# Fitting a Helical Minibinder to a PAS Domain

How does a small helical protein hold on to a surface where prolines and aliphatic side chains lie right beside charged groups? Covering hydrocarbon generally pays, while stripping water from a charge carries a cost, and a helix laid across such a site may do both. That was the problem posed by our target, a PAS domain-containing protein from Alphaproteobacteria.

The target sequence: MMFPELEADQTFLPSSYGGDIQALMAYWHRIHPTEGLPGRQHFDPIDVPELLPHIWLADVFRDPWRFRLRLIGTAIVAAAGRDSTGLWCDEAFVNFESSSACRHLITCAGDGVPVFCTAPALPKPGRRNLAHRLAQRVHLPLATDGRTTDVVLSLTRYLPA

The starting minibinder, 78 residues long: MTLDEILDYVFEESLKEVEKELSKEESKKLVKEAIEVVEKLLEKNGIDLKLEPNSDEAKEVIQKLKDIVISLIKFKRL

The two are predicted to dock like this:
């Protein structure tokens, strides 16, 4: 595997991404209105129950950019060893503001496009249970008004060690 | 373990978790509703489970289904 895919800002879905990311991408396409982006109101957890443990939602704030963790699926909480729901991303992750994860969220929210990444798991304060594991992530824009992203719908899947 | 036995175990384990935050009666209602979603998911995909009790496979399946149940409840409440 080439390192560029591990750090790349990708706006299309590579075939190397796992089936659950592909399933969420297909679902996100299916819930699109005729024009514009789907909103949180179009996302129904009952439609994708098997994906929910790996899904997380971030609220989008602008001027300046800031992201707050609205909800984190149980598999992500278990892997991280704590539930960071309610925290700002800059509180939950070491050096978040300078990270590629921050850039990915800004690209997704600012440009209204999907972003895909395979990268080592993000470090968290005082937690080492994710060391050396790769994570696949997708970020999908949701816009209540169909135009301005106000929630980022994300899926994180930790790959086997 | 049959599918029914697996789901009974998932119900009890999920109830223990949800009861940490909610009354017993509310917890039972939410877990029951989430289990019904899981049953429909398994039926839709033609999944029939028969697993050796206490096997690693059975433990993994139970944990995965519990994760779905708890996540359904989290997403519906928020």
């Amino acid at each position: 595997m080439m390192f560029p895919e591990l750090e790349a800002d990708q706006t299309f879905l590579p075939s190397s991404y796992g089936g659950d990311i592909q399933a969420l991408m297909a679902y996100w396409h299916r819930i699109h209105p005729t024009e514009g982006l789907p909103g949180r109101q179009h996302f129904d957890p009952i439609d994708v129950p098997e994906l929910l443990p790996h899904i997380w939602l971030a609220d989008v704030f602008r001027d300046p950019w800031r992201f707050r963790l609205r909800l984190i699926g149980t598999a992500i909480v278990a892997a991280a060893g704590r539930d960071s729901t309610g925290l700002w991303c800059d509180e939950a992750f070491v050096n978040f503001e300078s990270s590629s994860a921050c850039r990915h969220l800004i690209t997704c929210a600012g440009d209204g496009v999907p972003v895909f990444c395979t990268a080592p798991a993000l470090p968290k304060p005082g937690r080492r249970n994710l060391a050396h594991r790769l994570a696949q992530r997708v970020h999908l824009p949701l816009a209540t008004d169909g135009r301005t992203t106000d929630v980022v719908l994300s899926l994180t899947r930790y790959l086997p060690a | 373990m049959t599918l029914d036995e697996i789901l009974d175990y998932v119900f009890e384990e999920s109830l223990k978790e949800v009861e940490k935050e909610l009354s017993k009666e509310e917890s039972k209602k939410l877990v029951k509703e989430a289990i019904e979603v899981v049953e429909k998911l398994l039926e839709k995909n033609g999944i029939d489970l028969k697993l050796e009790p206490n096997s690693d496979e059975a433990k993994e399946v139970i944990q995965k289904l519990k994760d779905i149940v708890i996540s359904l409840i989290k997403f519906k409440r928020l």

Every structure and binding outcome here was computed rather than measured. Each variant was made from the best design so far, the working design, and compared with it.

## The end of helix 3

We begin with Phe75→Glu in the binder's third helix, a variant predicted to bind far more weakly than the starting design. The phenylalanine had rested among the target's Phe43, Pro45, Leu52, Ile55, Leu57 and Leu71. With glutamate, no reliable bound arrangement emerged, presumably because this hydrophobic pocket offered a carboxylate nothing in exchange for its water.

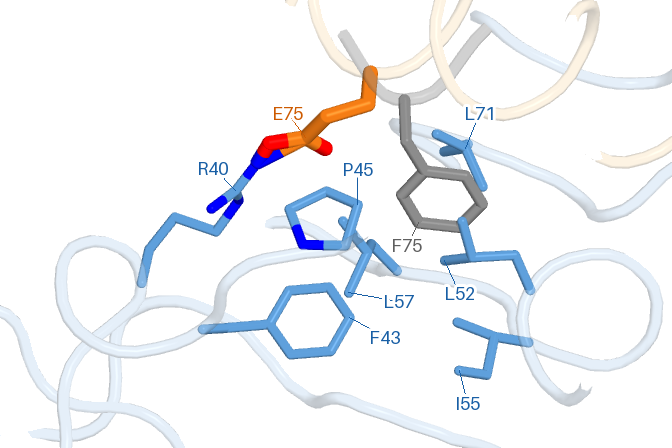
Phe75→Glu, with the old side chain gray, the new one orange, and target residues including Phe43, Leu52 and Leu71 blue. Only one of the repeated predictions is pictured each time, with dashes for its possible hydrogen bonds; the description keeps to bonds found in a majority of the models.

With Leu78→Asn, in the terminal loop, the binder was expected to bind more tightly. Leucine had leaned against the target's Leu71. Asparagine kept that contact and added a backbone hydrogen bond with target Arg70, suggesting that a small polar residue suited this edge of the site. This became the working design.

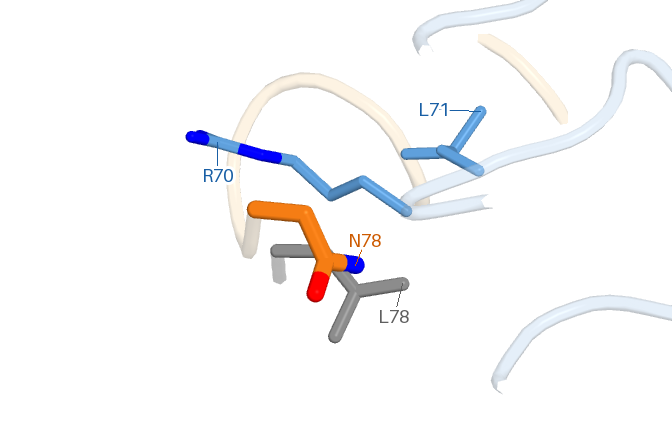
Leu78→Asn beside target Arg70 and Leu71.

With Leu30→Glu/Lys74→Arg, predicted binding improved, and both replacements were carried forward. Binder position 30, in helix 2, had no lasting contact before or after. At 74, arginine still touched target Leu71 but gave up lysine's salt bridge to Asp83 and hydrogen bond to the Ile72 backbone. The binder's Ser71 and Phe75 also lost contacts, so the interface offered no explanation for the gain.

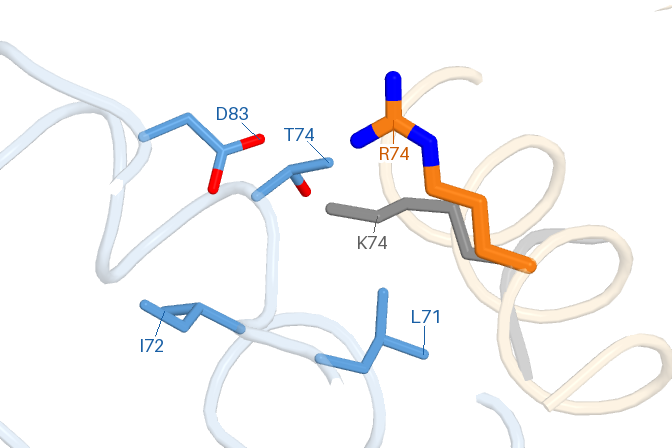
Lys74→Arg with target Leu71, Ile72, Thr74 and Asp83.

Leu41→Ala/Arg74→Pro/Phe75→Pro appeared severely detrimental to modelled binding. No dependable complex remained to inspect. The binder's Leu41 had covered target Pro49 and Glu50, its Arg74 had met Leu71, and its Phe75 had filled the pocket. Lost packing and the distortion of helix 3 by consecutive prolines were both plausible causes.

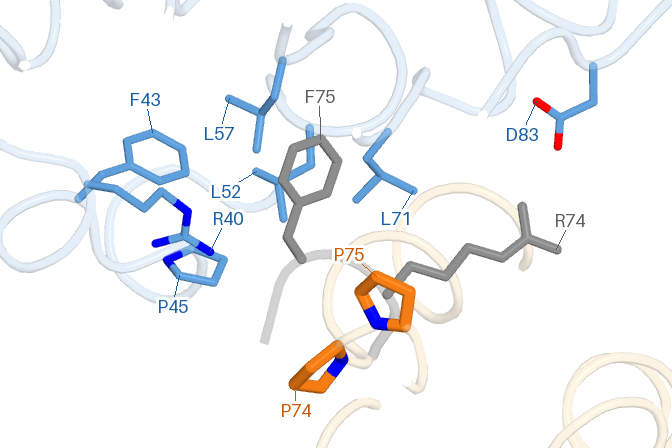
Arg74→Pro/Phe75→Pro laid onto the earlier design's pose, near target Phe43, Leu52, Leu71 and Asp83.

Against the working design, Ser27→Ala/Lys64→Glu/Asn78→Gln ranked lower for predicted binding. Binder positions 27 and 64 made no persistent contact in either form. Glutamine kept the backbone hydrogen bond with target Arg70 while its packing shifted from Arg70 to Leu71, and binder Ser71 regained contact with target Pro53. Nothing there clearly accounted for the decline.

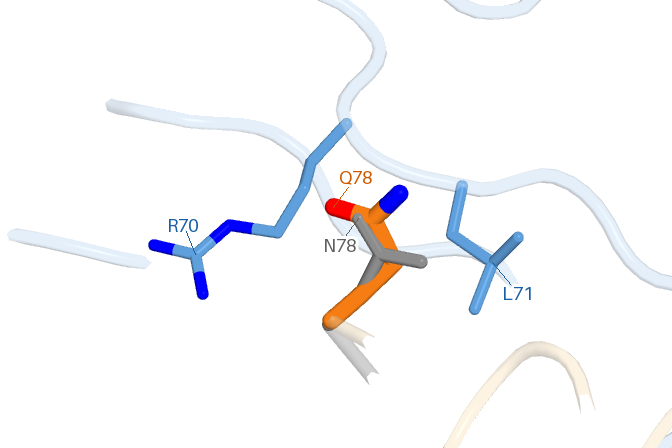
Asn78→Gln next to target Arg70 and Leu71.

## Along the face of helix 3

For Lys76→Arg alone, computed affinity went down. Lysine had only grazed the target's Pro45, whereas arginine settled against it. The charge was unchanged and the contacts left the loss unexplained, but notice that touching more of the target did not guarantee a better design.

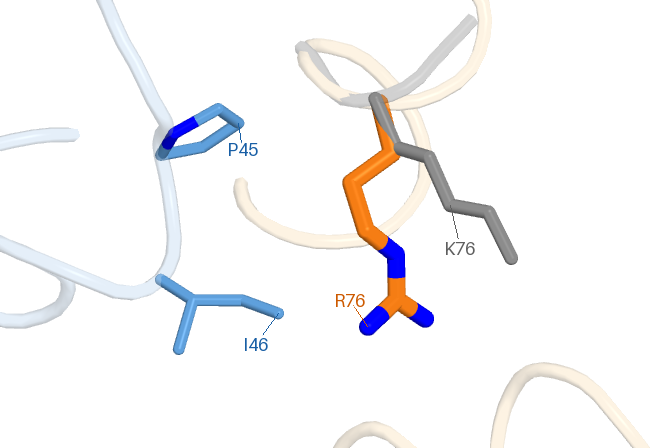
Lys76→Arg near target Pro45 and Ile46.

The Ile70→His variant was predicted to show much weaker binding than the working design. Both side chains lay against target Thr74, and binder Arg74 even gained hydrogen bonds to the target's Thr85 and Ile72 backbone. Perhaps a branched hydrocarbon fitted the threonine better than a flat, polar imidazole did.

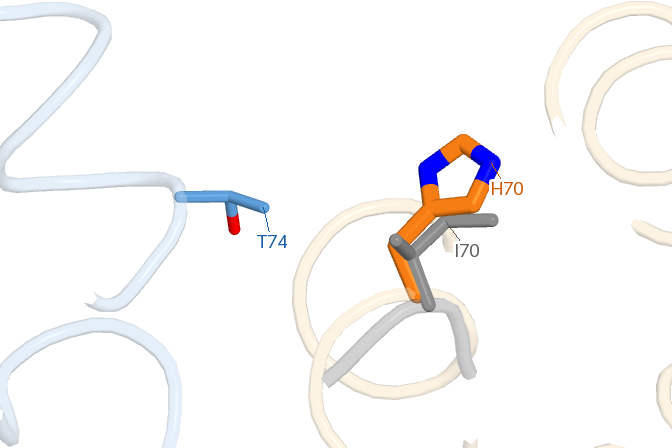
Ile70→His alongside target Thr74.

With Asp67→His/Ile68→Asp/Ser71→Tyr, the binder was expected to bind far less tightly. It could no longer be placed with confidence. Its Asp67 had hydrogen-bonded to target Thr74, its Ile68 had covered Pro49, Glu50 and Pro53, and its Ser71 had sat against Leu52. A new negative charge near Glu50, a bulky ring in serine's place or a lost hydrogen bond could each have contributed.

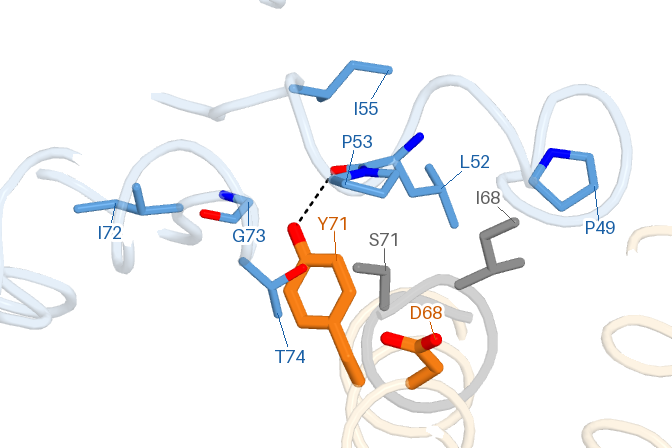
Ile68→Asp/Ser71→Tyr among target Pro49, Leu52, Pro53 and Thr74.

With Ile68→Leu/Lys76→Tyr, modelled binding weakened sharply. Leucine reached target Pro49 but no longer Glu50 or Pro53, and the binder's neighbouring Asp67 lost its Pro53 contact and its hydrogen bond to Thr74. Tyrosine met target Pro45 and hydrogen-bonded to Asp44, evidently without rescuing the variant. Isoleucine's branching may have mattered, although the two replacements were not separated.

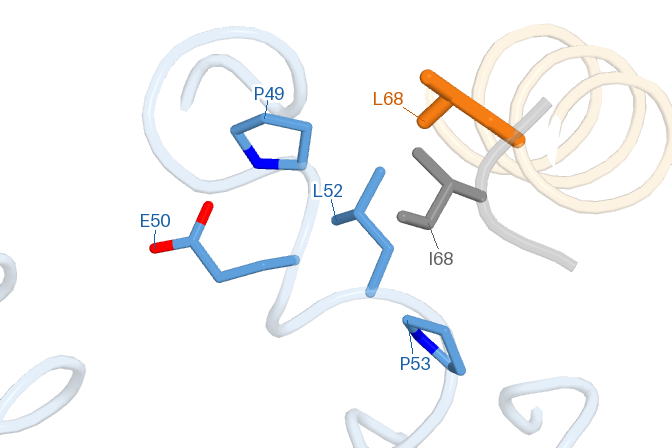
Ile68→Leu with target Pro49, Glu50, Leu52 and Pro53.

## The hydrophobic pocket and its rim

Arg74→Ala/Phe75→Glu/Asn78→Tyr appeared highly damaging to predicted binding. The original residues had engaged the target's Leu71, hydrophobic pocket and Arg70, respectively, and their replacements yielded no convincing complex. Glutamate at binder position 75 had already done the same alone, making it the likeliest cause.

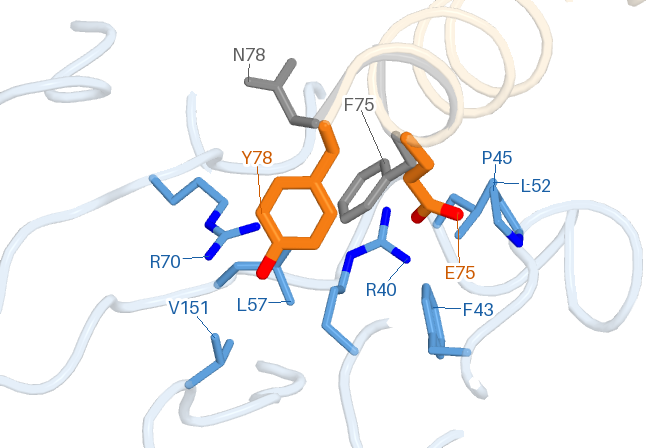
Phe75→Glu/Asn78→Tyr laid onto the earlier design's pose, near target Arg40, Phe43, Leu57 and Arg70.

Compared with the working design, Phe75→Arg ranked far lower for computed binding. Phenylalanine had provided pocket packing and a backbone hydrogen bond with target Arg40, while arginine left the binder without a trustworthy placement. Both signs of charge had now fared alike, which suggested that the pocket needed a nonpolar occupant.

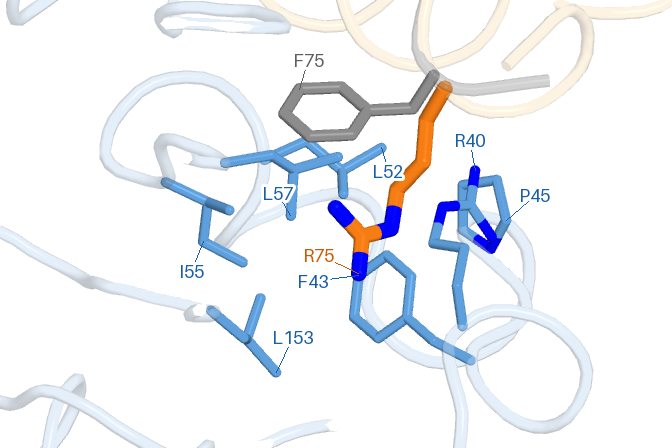
Phe75→Arg laid onto the earlier design's pose, amid target Phe43, Pro45, Leu52, Ile55 and Leu57.

For Asp67→Thr/Lys76→Leu, predicted affinity fell steeply. Threonine stayed against target Pro53, but a backbone hydrogen bond to Thr74 took the place of aspartate's bond and packing there. Leucine spread over target Pro45 and Ile46, and binder Ser71 gained hydrogen bonds to Thr74. Meanwhile, binder Leu72 left target Pro49 and binder Asn78 let go of Arg70, so the helix may have shifted at the expense of its terminal loop.

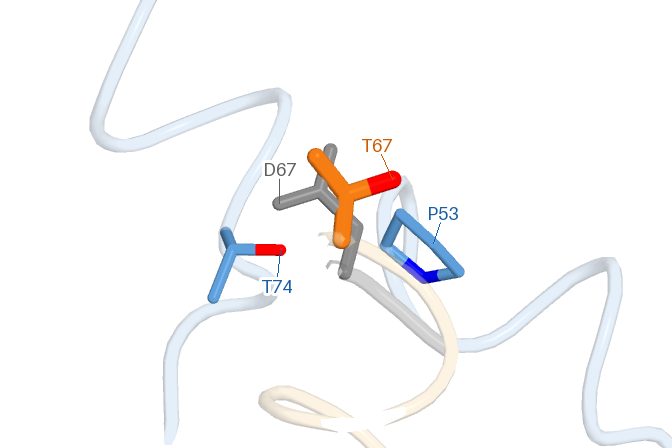
Asp67→Thr beside target Pro53 and Thr74.

## Where helices 2 and 3 meet the target's prolines

The Leu41→Trp/Lys66→Ile/Ile73→Val variant was predicted to bind more strongly than the working design. On helix 2, tryptophan preserved leucine's packing against target Pro49 and Glu50 and added a hydrogen bond to Glu50. Binder Asn78 also picked up target Leu71, while binder positions 66 and 73 still had no stable contact. An indole offers both a broad face and an NH donor, an appealing explanation, though it was never tested alone. All three replacements were kept.

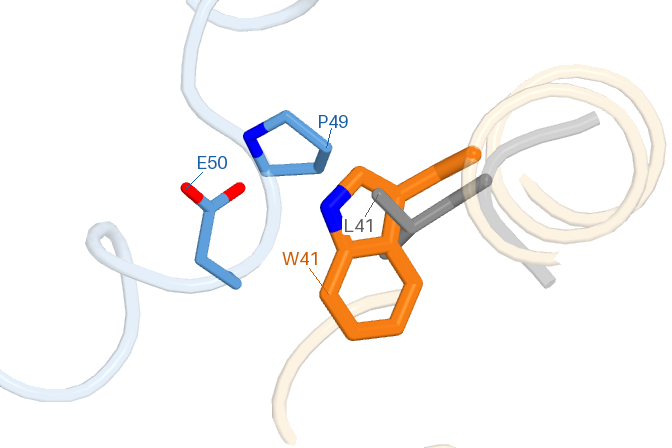
Leu41→Trp with target Pro49 and Glu50.

With Leu72→Lys, the binder was expected to hold much less tightly. From helix 3, leucine had spanned the target's Pro45, Pro49 and Leu52. Lysine retained only Leu52, and binder Asn78 lost target Leu71. The nonpolar proline rings probably made poor neighbours for an ammonium group.

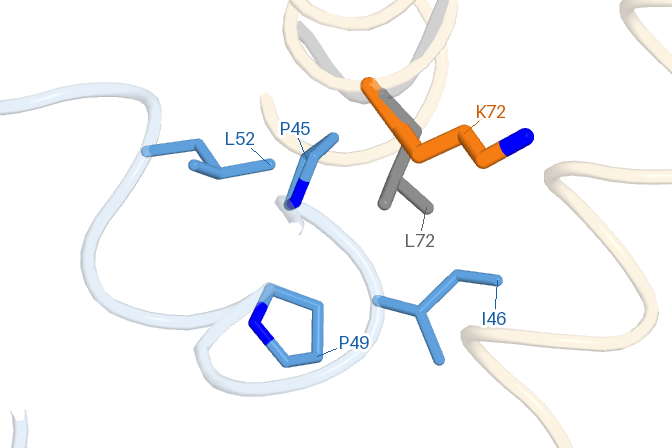
Leu72→Lys among target Pro45, Ile46, Pro49 and Leu52.

With Ile68→Leu/Phe75→Tyr/Lys76→Arg, computed binding weakened greatly. Tyrosine kept the pocket contacts and added a hydrogen bond to the target's Ile55 backbone, and arginine reached Pro45 and Ile46. But leucine lost target Glu50, and binder Asp67 lost its Pro53 contact and Thr74 hydrogen bond, as in the earlier variant containing Ile68→Leu. Since Lys76→Arg had also been unfavorable alone, we could not simply blame the tyrosine.

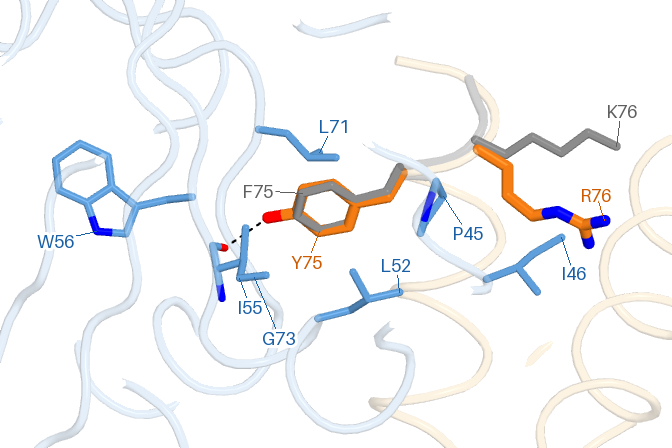
Phe75→Tyr/Lys76→Arg near target Pro45, Ile46, Leu52, Ile55 and Leu71.

Ser71→Asp/Leu72→Arg/Asn78→Phe appeared strongly detrimental to predicted binding. No credible bound structure was found. Binder positions 71 and 72 had both rested on target Leu52, and position 78 on Arg70 and Leu71. Placing two charges against a leucine was a likely burden, though the terminal phenylalanine's share remained unknown.

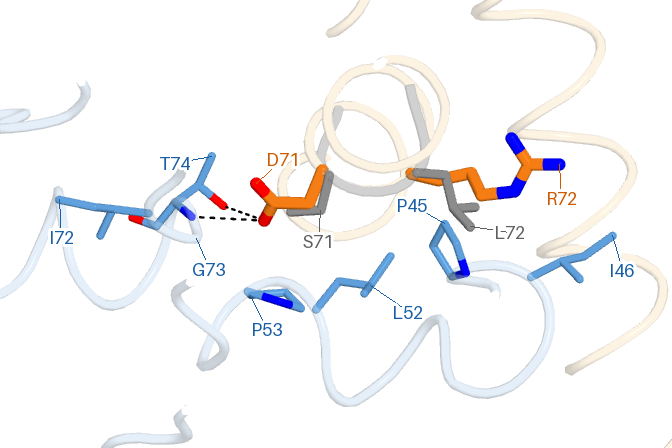
Ser71→Asp/Leu72→Arg with target Pro45, Leu52, Pro53 and Thr74.

## The interface as a whole

The best design carried Leu30→Glu/Leu41→Trp/Lys66→Ile/Ile73→Val/Lys74→Arg/Leu78→Asn. It ranked far above the start for predicted binding, and its interface was modelled with confidence.

Its sequence: MTLDEILDYVFEESLKEVEKELSKEESKKEVKEAIEVVEKWLEKNGIDLKLEPNSDEAKEVIQKLIDIVISLVRFKRN

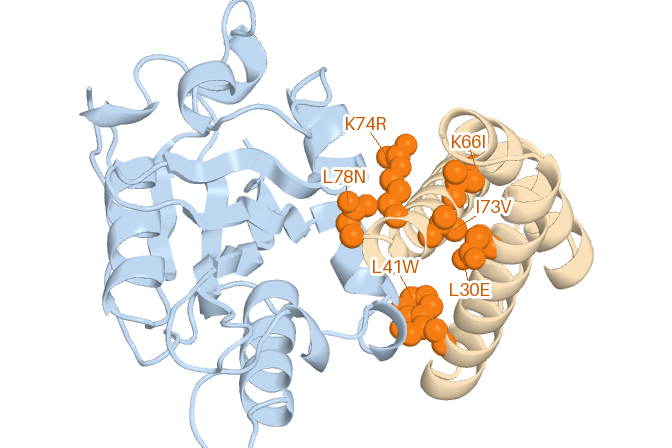
The final complex, with the target pale blue, the binder pale orange, and side chains that differ from the start as orange spheres.

So what did this target want? The predictions favored a nonpolar face on the binder's helix 3, with Phe75 in the pocket, Leu72 across target Pro45, Pro49 and Leu52, and Ile68 over Pro49 and Pro53. They also preferred isoleucine to histidine at binder position 70.

Around that core, they favored binder residues that combined packing with a hydrogen bond: Asn78 at target Arg70 and, on the less direct evidence of combined replacements, Asp67 at Thr74 and Trp41 at Glu50. The best design also kept a small serine at 71 and lysine at 76, where every variant that added contact ranked lower. Above all, the predictions argued against charge at binder positions 72 and 75, and more tentatively against charge at 68 or 71, leucine at 68 and prolines within helix 3.